Antibody substitutions against a DUF309 domain-containing protein

The target was a DUF309 domain-containing protein from the Bacteroidota/Chlorobiota group, possibly a single domain of it. Its site was mostly helical, with an acidic stretch, a patch of aromatic and nonpolar side chains, and a polar region around a loop.

Target sequence: MIGSILIDIEEGIKLFNSSDFFAAHDYFEDLWMNAEQKDKLFFQGMVQISVASYHLTHNNLNGAQSQYIKSADKLKNYLPEYYGVNLEKLLNDADKIKRNIANHLVDYRNQIDAGLILKIDFNKK

Starting antibody Fv: VH: EVKLLESGGGLVQPGGSLKLSCAASGFTSNKYSMNWVRQAPGKGLEWIGEIKLFDGKTNYTPSLKDKFIISRDNAKNTLYLQMIKVRSEDTALYYCVRLLPSFRSFASWGQGTLVTVSA VL: QAVVTQESALTTSPGETVTLTCRSSTGAVTDDQYPNWVQEKPDHLFTGLIGGTDNLNPGVPARFSGSLIGDKAALTITGAQTEDEAIYFCALGYSDYWVFGGGTKLTVL

Folding the sequences together gives this model.
Amino acid sequence: MIGSILIDIEEGIKLFNSSDFFAAHDYFEDLWMNAEQKDKLFFQGMVQISVASYHLTHNNLNGAQSQYIKSADKLKNYLPEYYGVNLEKLLNDADKIKRNIANHLVDYRNQIDAGLILKIDFNKK
Amino acid sequence: EVKLLESGGGLVQPGGSLKLSCAASGFTSNKYSMNWVRQAPGKGLEWIGEIKLFDGKTNYTPSLKDKFIISRDNAKNTLYLQMIKVRSEDTALYYCVRLLPSFRSFASWGQGTLVTVSA
Amino acid sequence: QAVVTQESALTTSPGETVTLTCRSSTGAVTDDQYPNWVQEKPDHLFTGLIGGTDNLNPGVPARFSGSLIGDKAALTITGAQTEDEAIYFCALGYSDYWVFGGGTKLTVL
């Protein structure tokens, strides 16, 4: 990182893990805008999973579902880990919240489980 | 706080020209697709064109090609609309609009500036 | 140039669910047109509600939602309120340009 153009995803992850999903999407959006071609889908996926989690916590379940699907389509290209982000765990956890949303839309007695709100496992190296 | 402030509207004769401005604050405008939209009296909305964030490329509604030039001054954080050989049908409120990249949304609108084309 | 078509007027009542639709002359509306919904209130007060089919803008009430229904984009207001009385414009993107629909006047009685 020192001595090159800095790609610092740690602040975006801190924002995401504090459930400040709008700020997280904004941070990853800036990274996406400036990304080299090899990284564009990764940062686009990080933006989309942040937007999905924003929608989830702001009562837009259709938008949340849509953006979780789109993010998975991007991030699968970087499995199992990229830039210290454990993508295998993140996408597995996203499948859980996607199923919870789907079950809730069929039967509202299947409540949205706040314990499924995503966190990112990040190993800074 | 995001704000968009249009200015430069007024009375202009048919065949004349006019340059509208949109001062942006609370964000860096060259990071966004910035758009011009107009509403003629008693009419709906018409998208005029955009200036894109990555390469500053402009796009216009096909029927309005050659009537307008969109440009941006990054040092002033200001968007421009140059109107060329105006006609009476160009009488409208002109709005500056920011498109959000991730939401793909026309989320932020200015209050508009009125252009009146009168002989 | 494509034409975007909306209902010219709809009437609903407070507490009811109402759906506005948006049709493209070029065929089915998909996510590739990035459907937008914009609210106009007196006096030419515009608020962007939704972009990209279903992305609700910050500060917009959660009773507004976007979707694709059949071949059309849709704006649904679940539990309409009297302040939702407004004109609603749809916009669709077509590669290099955008087209607004004619707007739907929503009356809430």

All structures and binding outcomes here came from computation, not measurement. HC and LC mark the antibody's heavy and light chains, each numbered sequentially.

1. The first round changed F to M at position 54 of the HC, in CDR-H2, where the ring had rested against target M33. Predicted binding was essentially unchanged, and the starting design remained the running best. The methionine only grazed target N34, suggesting that the ring's contact with M33 contributed little.

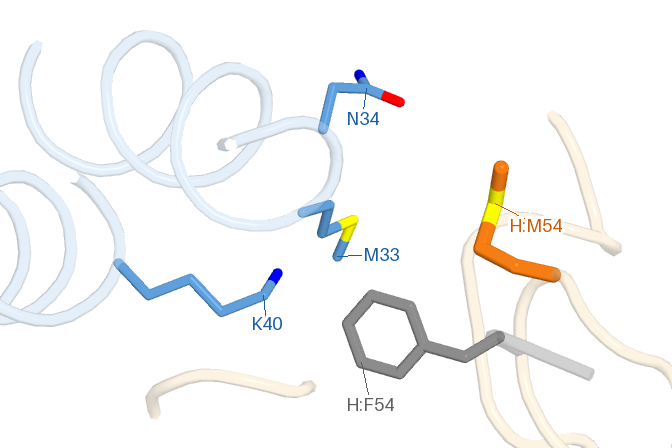
HC F to M at position 54 near target M33 and N34, with the old side chain gray, the new one orange and target residues blue. Each close-up shows one of several predicted models, with close polar atoms joined by dashes; some don't hold up in repeat predictions, and the text doesn't count them.

2. In CDR-L2, N to D at position 55 of the LC replaced an amide that hydrogen-bonded to target H55 and Q67. This was predicted to diminish binding greatly and was dropped. No reliable pose emerged. Aspartate has a similar shape, but adds a charge and cannot donate a side-chain hydrogen bond, either of which may have mattered.

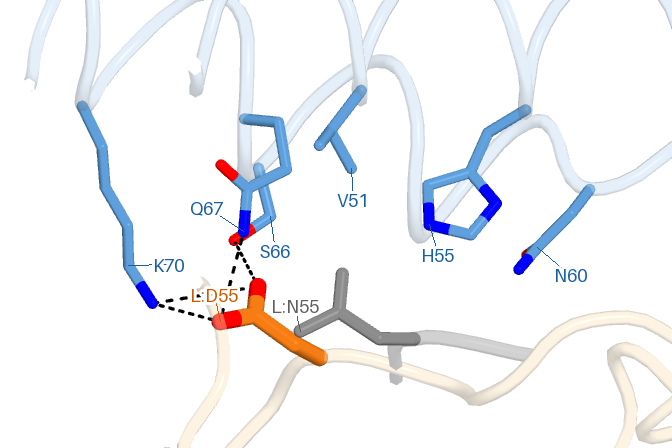
LC N to D at position 55, with target H55 and Q67.

3. HC S102, in CDR-H3, hydrogen-bonded to target E29 through both backbone and side chain. Changing S to Q at position 102 was predicted to diminish binding sharply, so serine stayed. The variant could not be placed with confidence. A longer side chain probably could not engage the carboxylate while keeping the backbone close to it.

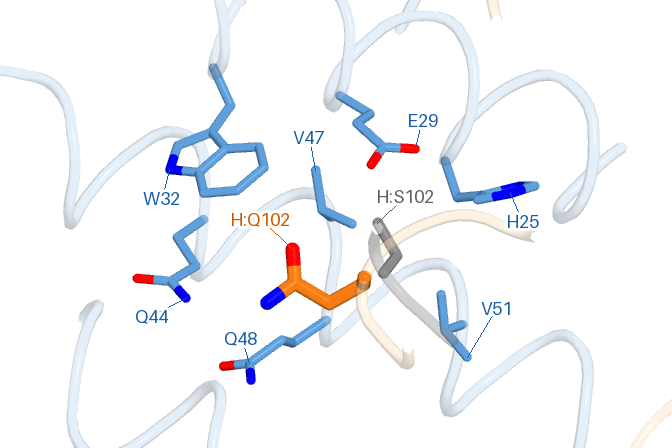
HC S to Q at position 102, with target H25, E29 and W32.

4. The substitution L to I at position 56 of the LC altered a CDR-L2 residue lying against target N60. It was predicted to boost binding greatly, and this design became the running best. Isoleucine still touched N60, while HC P101 lost contact with target M33. These contacts did not explain the gain, though branching nearer the backbone may have steadied the loop.

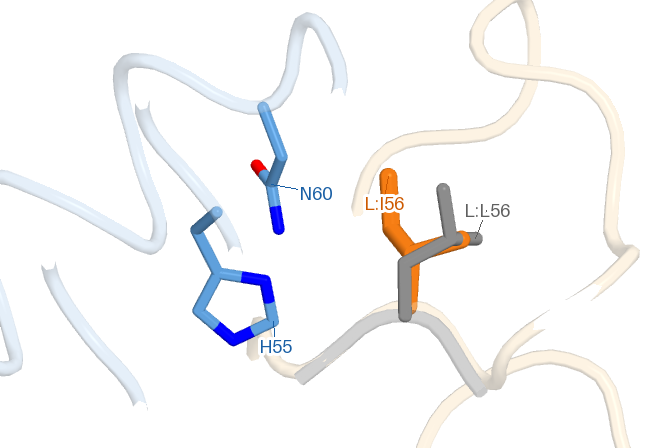
LC L to I at position 56, with target H55 and N60.

5. With LC I56 carried forward, S to N at position 102 of the HC again replaced the hydroxyl bonded to target E29. The substitution was predicted to diminish binding severely and was discarded. Its pose was uncertain. Although shorter than glutamine, asparagine was probably still too large for the space serine occupied.

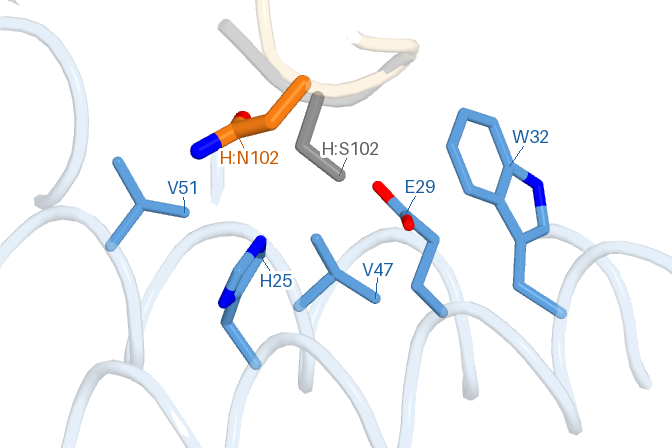
HC S to N at position 102, overlaid on the earlier pose near target H25 and E29.

6. Next, I to V at position 56 of the LC shortened the side chain touching target N60. Valine was predicted to diminish binding greatly, leaving the running best unchanged. No dependable placement was found. Since valine also branches near the backbone, branching alone seemed insufficient, and isoleucine's extra carbon may have supplied necessary packing.

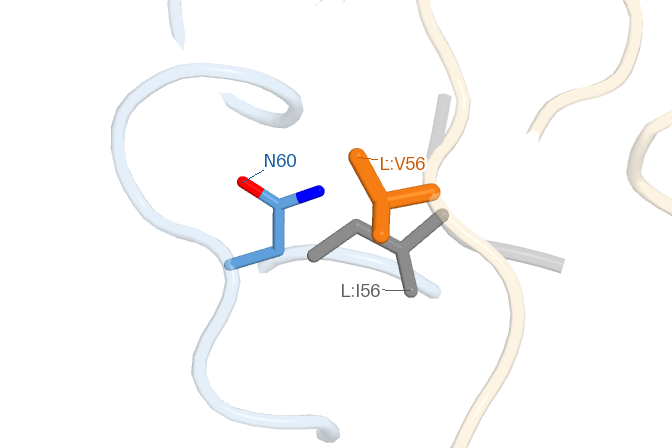
LC I to V at position 56, with target N60.

7. The same contact with target N60 was involved in I to P at position 56 of the LC. This was predicted to diminish binding steeply, and isoleucine was retained. The binding geometry was unresolved. Proline has less reach, restricts the backbone and lacks an amide hydrogen, so it may have distorted CDR-L2.

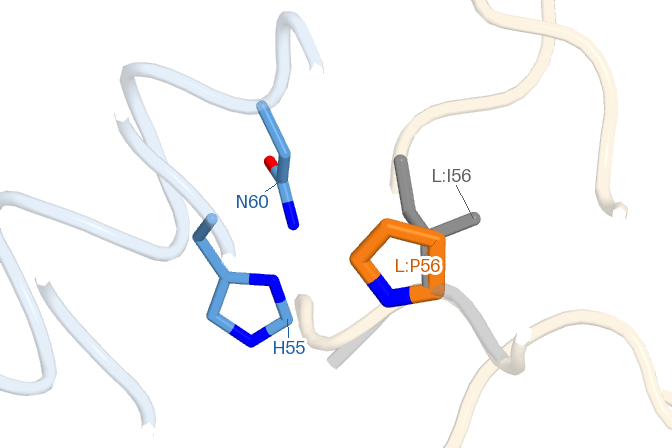
LC I to P at position 56, overlaid on the earlier pose near target H55 and N60.

8. This round repeated N to D at position 55 of the LC, now beside I56. Here the asparagine leaned on target H55 as well as hydrogen-bonding to H55 and Q67. Aspartate was again predicted to diminish binding greatly and was rejected. It gave no trustworthy pose, and the preference for a neutral amide appeared to hold with either neighbor.

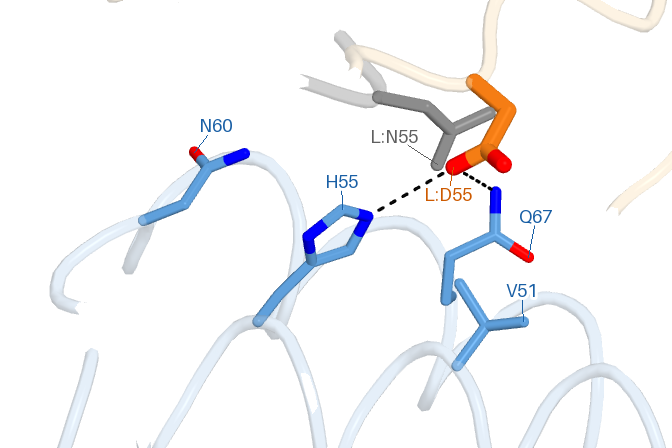
LC N to D at position 55, with target H55, N60 and Q67.

9. LC P58, in CDR-L2, sat against target F22. Substituting P to Q at position 58 was predicted to diminish binding heavily, so proline remained. New contacts could not be assigned reliably. A flexible, polar side chain was probably a poor replacement for a rigid, nonpolar ring against phenylalanine.

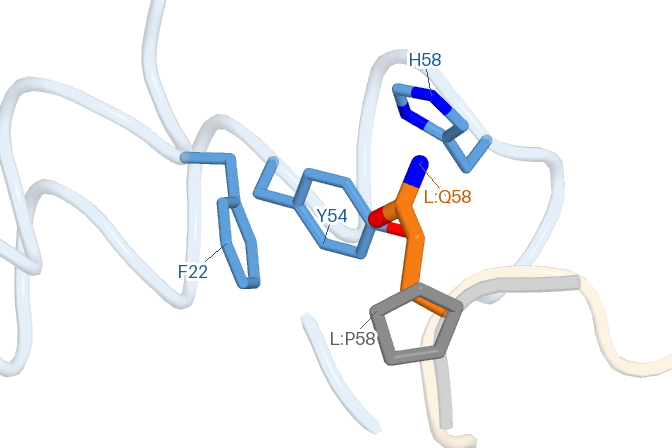
LC P to Q at position 58, overlaid on the earlier pose near target F22, Y54 and H58.

10. In CDR-H1, Y to R at position 32 of the HC replaced a residue with no consistent target contact. The change was predicted to diminish binding greatly and was not kept. Yet the arginine and HC K31 both gained salt bridges to target D26, while HC L53 lost contact with target M33. These contacts did not readily explain the decline. The tyrosine may have supported the antibody's own loops.

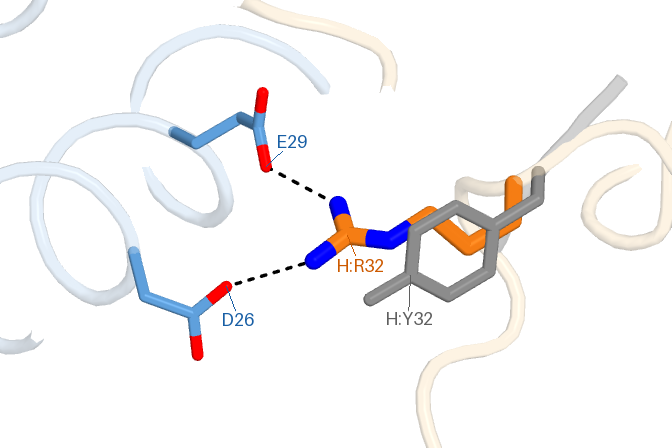
HC Y to R at position 32, with target D26 and E29.

11. HC F103, in CDR-H3, nestled among target F22, H25, V51, Y54 and H55. The substitution F to I at position 103 was predicted to diminish binding sharply and was set aside. No convincing pose resulted. Isoleucine is also hydrophobic, but its smaller, branched shape probably could not match a flat ring in this largely aromatic pocket.

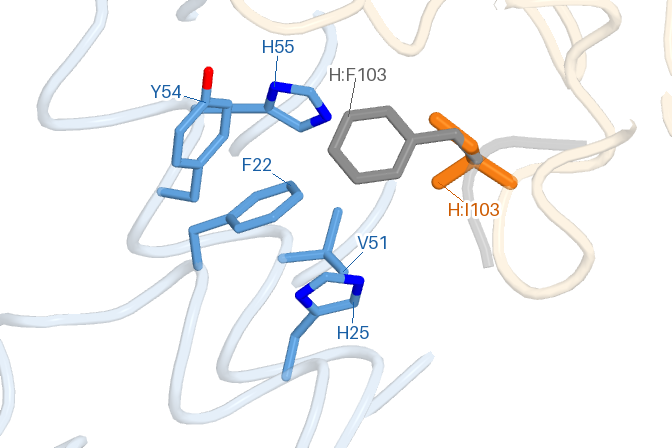
HC F to I at position 103, overlaid on the earlier pose among target F22, H25, V51, Y54 and H55.

12. At the contact with target F22, P to Y at position 58 of the LC introduced an aromatic ring. Tyrosine was predicted to diminish binding greatly, and the running best stood. The complex had no well-defined arrangement. Taken with the glutamine result, this suggested that proline's compactness or backbone constraint mattered.

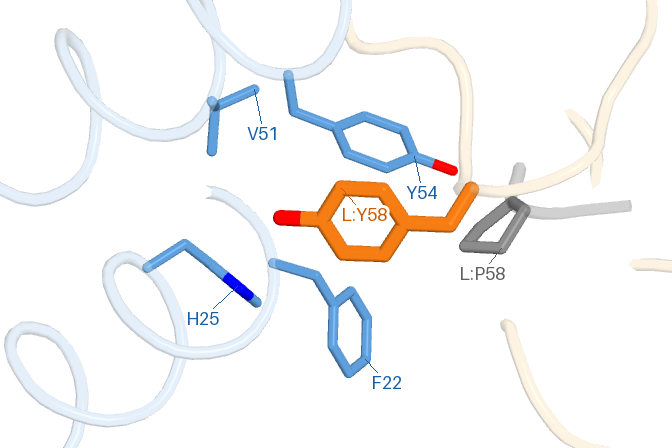
LC P to Y at position 58, with target F22, H25 and Y54.

13. The substitution S to Q at position 102 of the HC recurred, now with LC I56 present, at the serine bonded to target E29. As before, it was predicted to diminish binding severely and was dropped. The pose was again uncertain, consistent with limited room at this position.

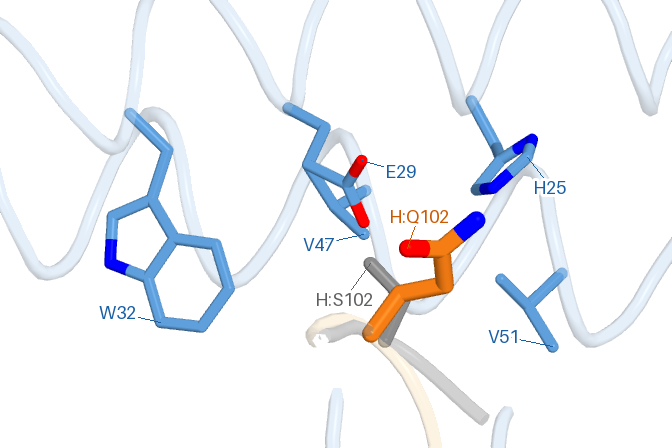
HC S to Q at position 102, overlaid on the earlier pose near target E29 and W32.

14. Changing F to Y at position 103 of the HC added a hydroxyl to the ring surrounded by target F22, H25, V51, Y54 and H55. This was predicted to diminish binding greatly, so phenylalanine stayed. No secure pose was obtained. The hydroxyl may have crowded the pocket or been buried without a suitable partner.

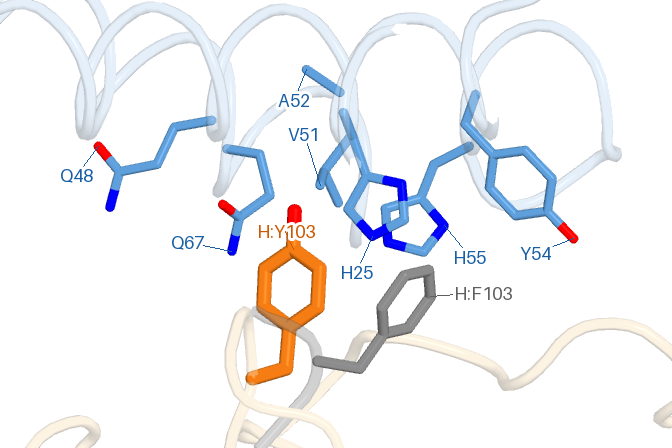
HC F to Y at position 103, with target H25, V51, Y54 and H55.

15. In CDR-H1, M to L at position 34 of the HC altered a residue without lasting target contact. Leucine was predicted to boost binding and joined the running best. It made no steady contact itself, but HC S29 gained a hydrogen bond to target D30, and HC K31 gained a salt bridge to target D26 and a hydrogen bond to that residue's backbone. HC L53 lost contact with target M33. Altered internal packing may have turned CDR-H1 toward the acidic stretch.

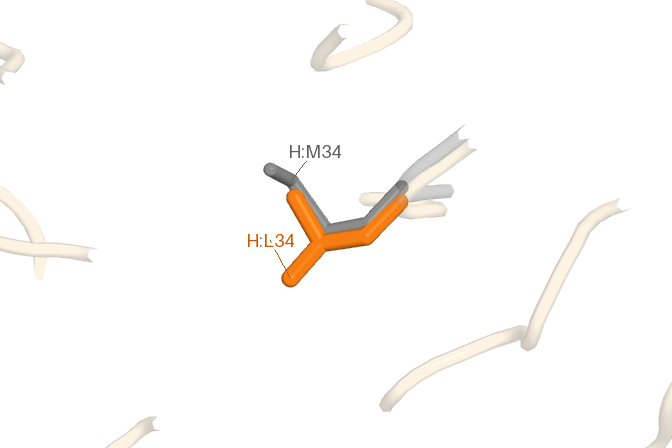
HC M to L at position 34, with no target residue close enough to be drawn.

The best design overall combined LC L to I at position 56 with HC M to L at position 34. Together these were predicted to boost binding greatly over the start, with a confidently modelled interface.

Final sequence: VH: EVKLLESGGGLVQPGGSLKLSCAASGFTSNKYSLNWVRQAPGKGLEWIGEIKLFDGKTNYTPSLKDKFIISRDNAKNTLYLQMIKVRSEDTALYYCVRLLPSFRSFASWGQGTLVTVSA VL: QAVVTQESALTTSPGETVTLTCRSSTGAVTDDQYPNWVQEKPDHLFTGLIGGTDNINPGVPARFSGSLIGDKAALTITGAQTEDEAIYFCALGYSDYWVFGGGTKLTVL

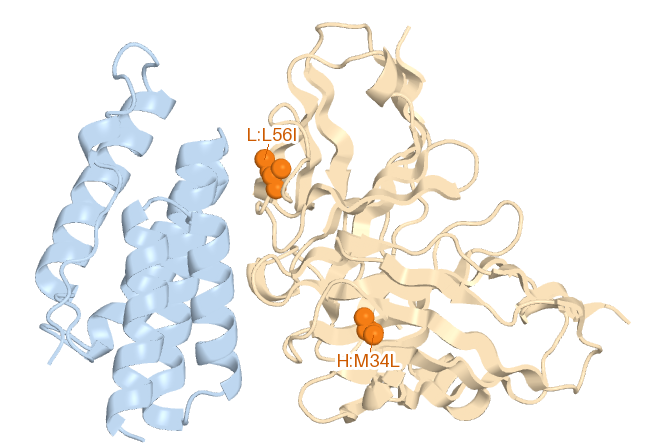
The final complex, with the target pale blue, the antibody pale orange and the substituted side chains as orange spheres.

For this target, the predictions favored phenylalanine at HC 103 in the aromatic pocket and a small serine at HC 102 against target E29. In CDR-L2, they favored a neutral amide at LC 55 for target H55 and Q67, isoleucine at LC 56 against target N60, and proline at LC 58 against target F22. LC D31 and D54 also made polar contacts but were never varied.

Leucine was preferred at HC 34, possibly because it helped HC S29 and K31 meet the target's acidic residues, and HC 54 tolerated methionine. The predictions argued against enlarging HC S102, making even conservative changes to HC F103, putting an acid at LC 55, shortening LC I56 or placing larger residues at LC 58. They also disfavored arginine at HC 32, despite its new salt bridge.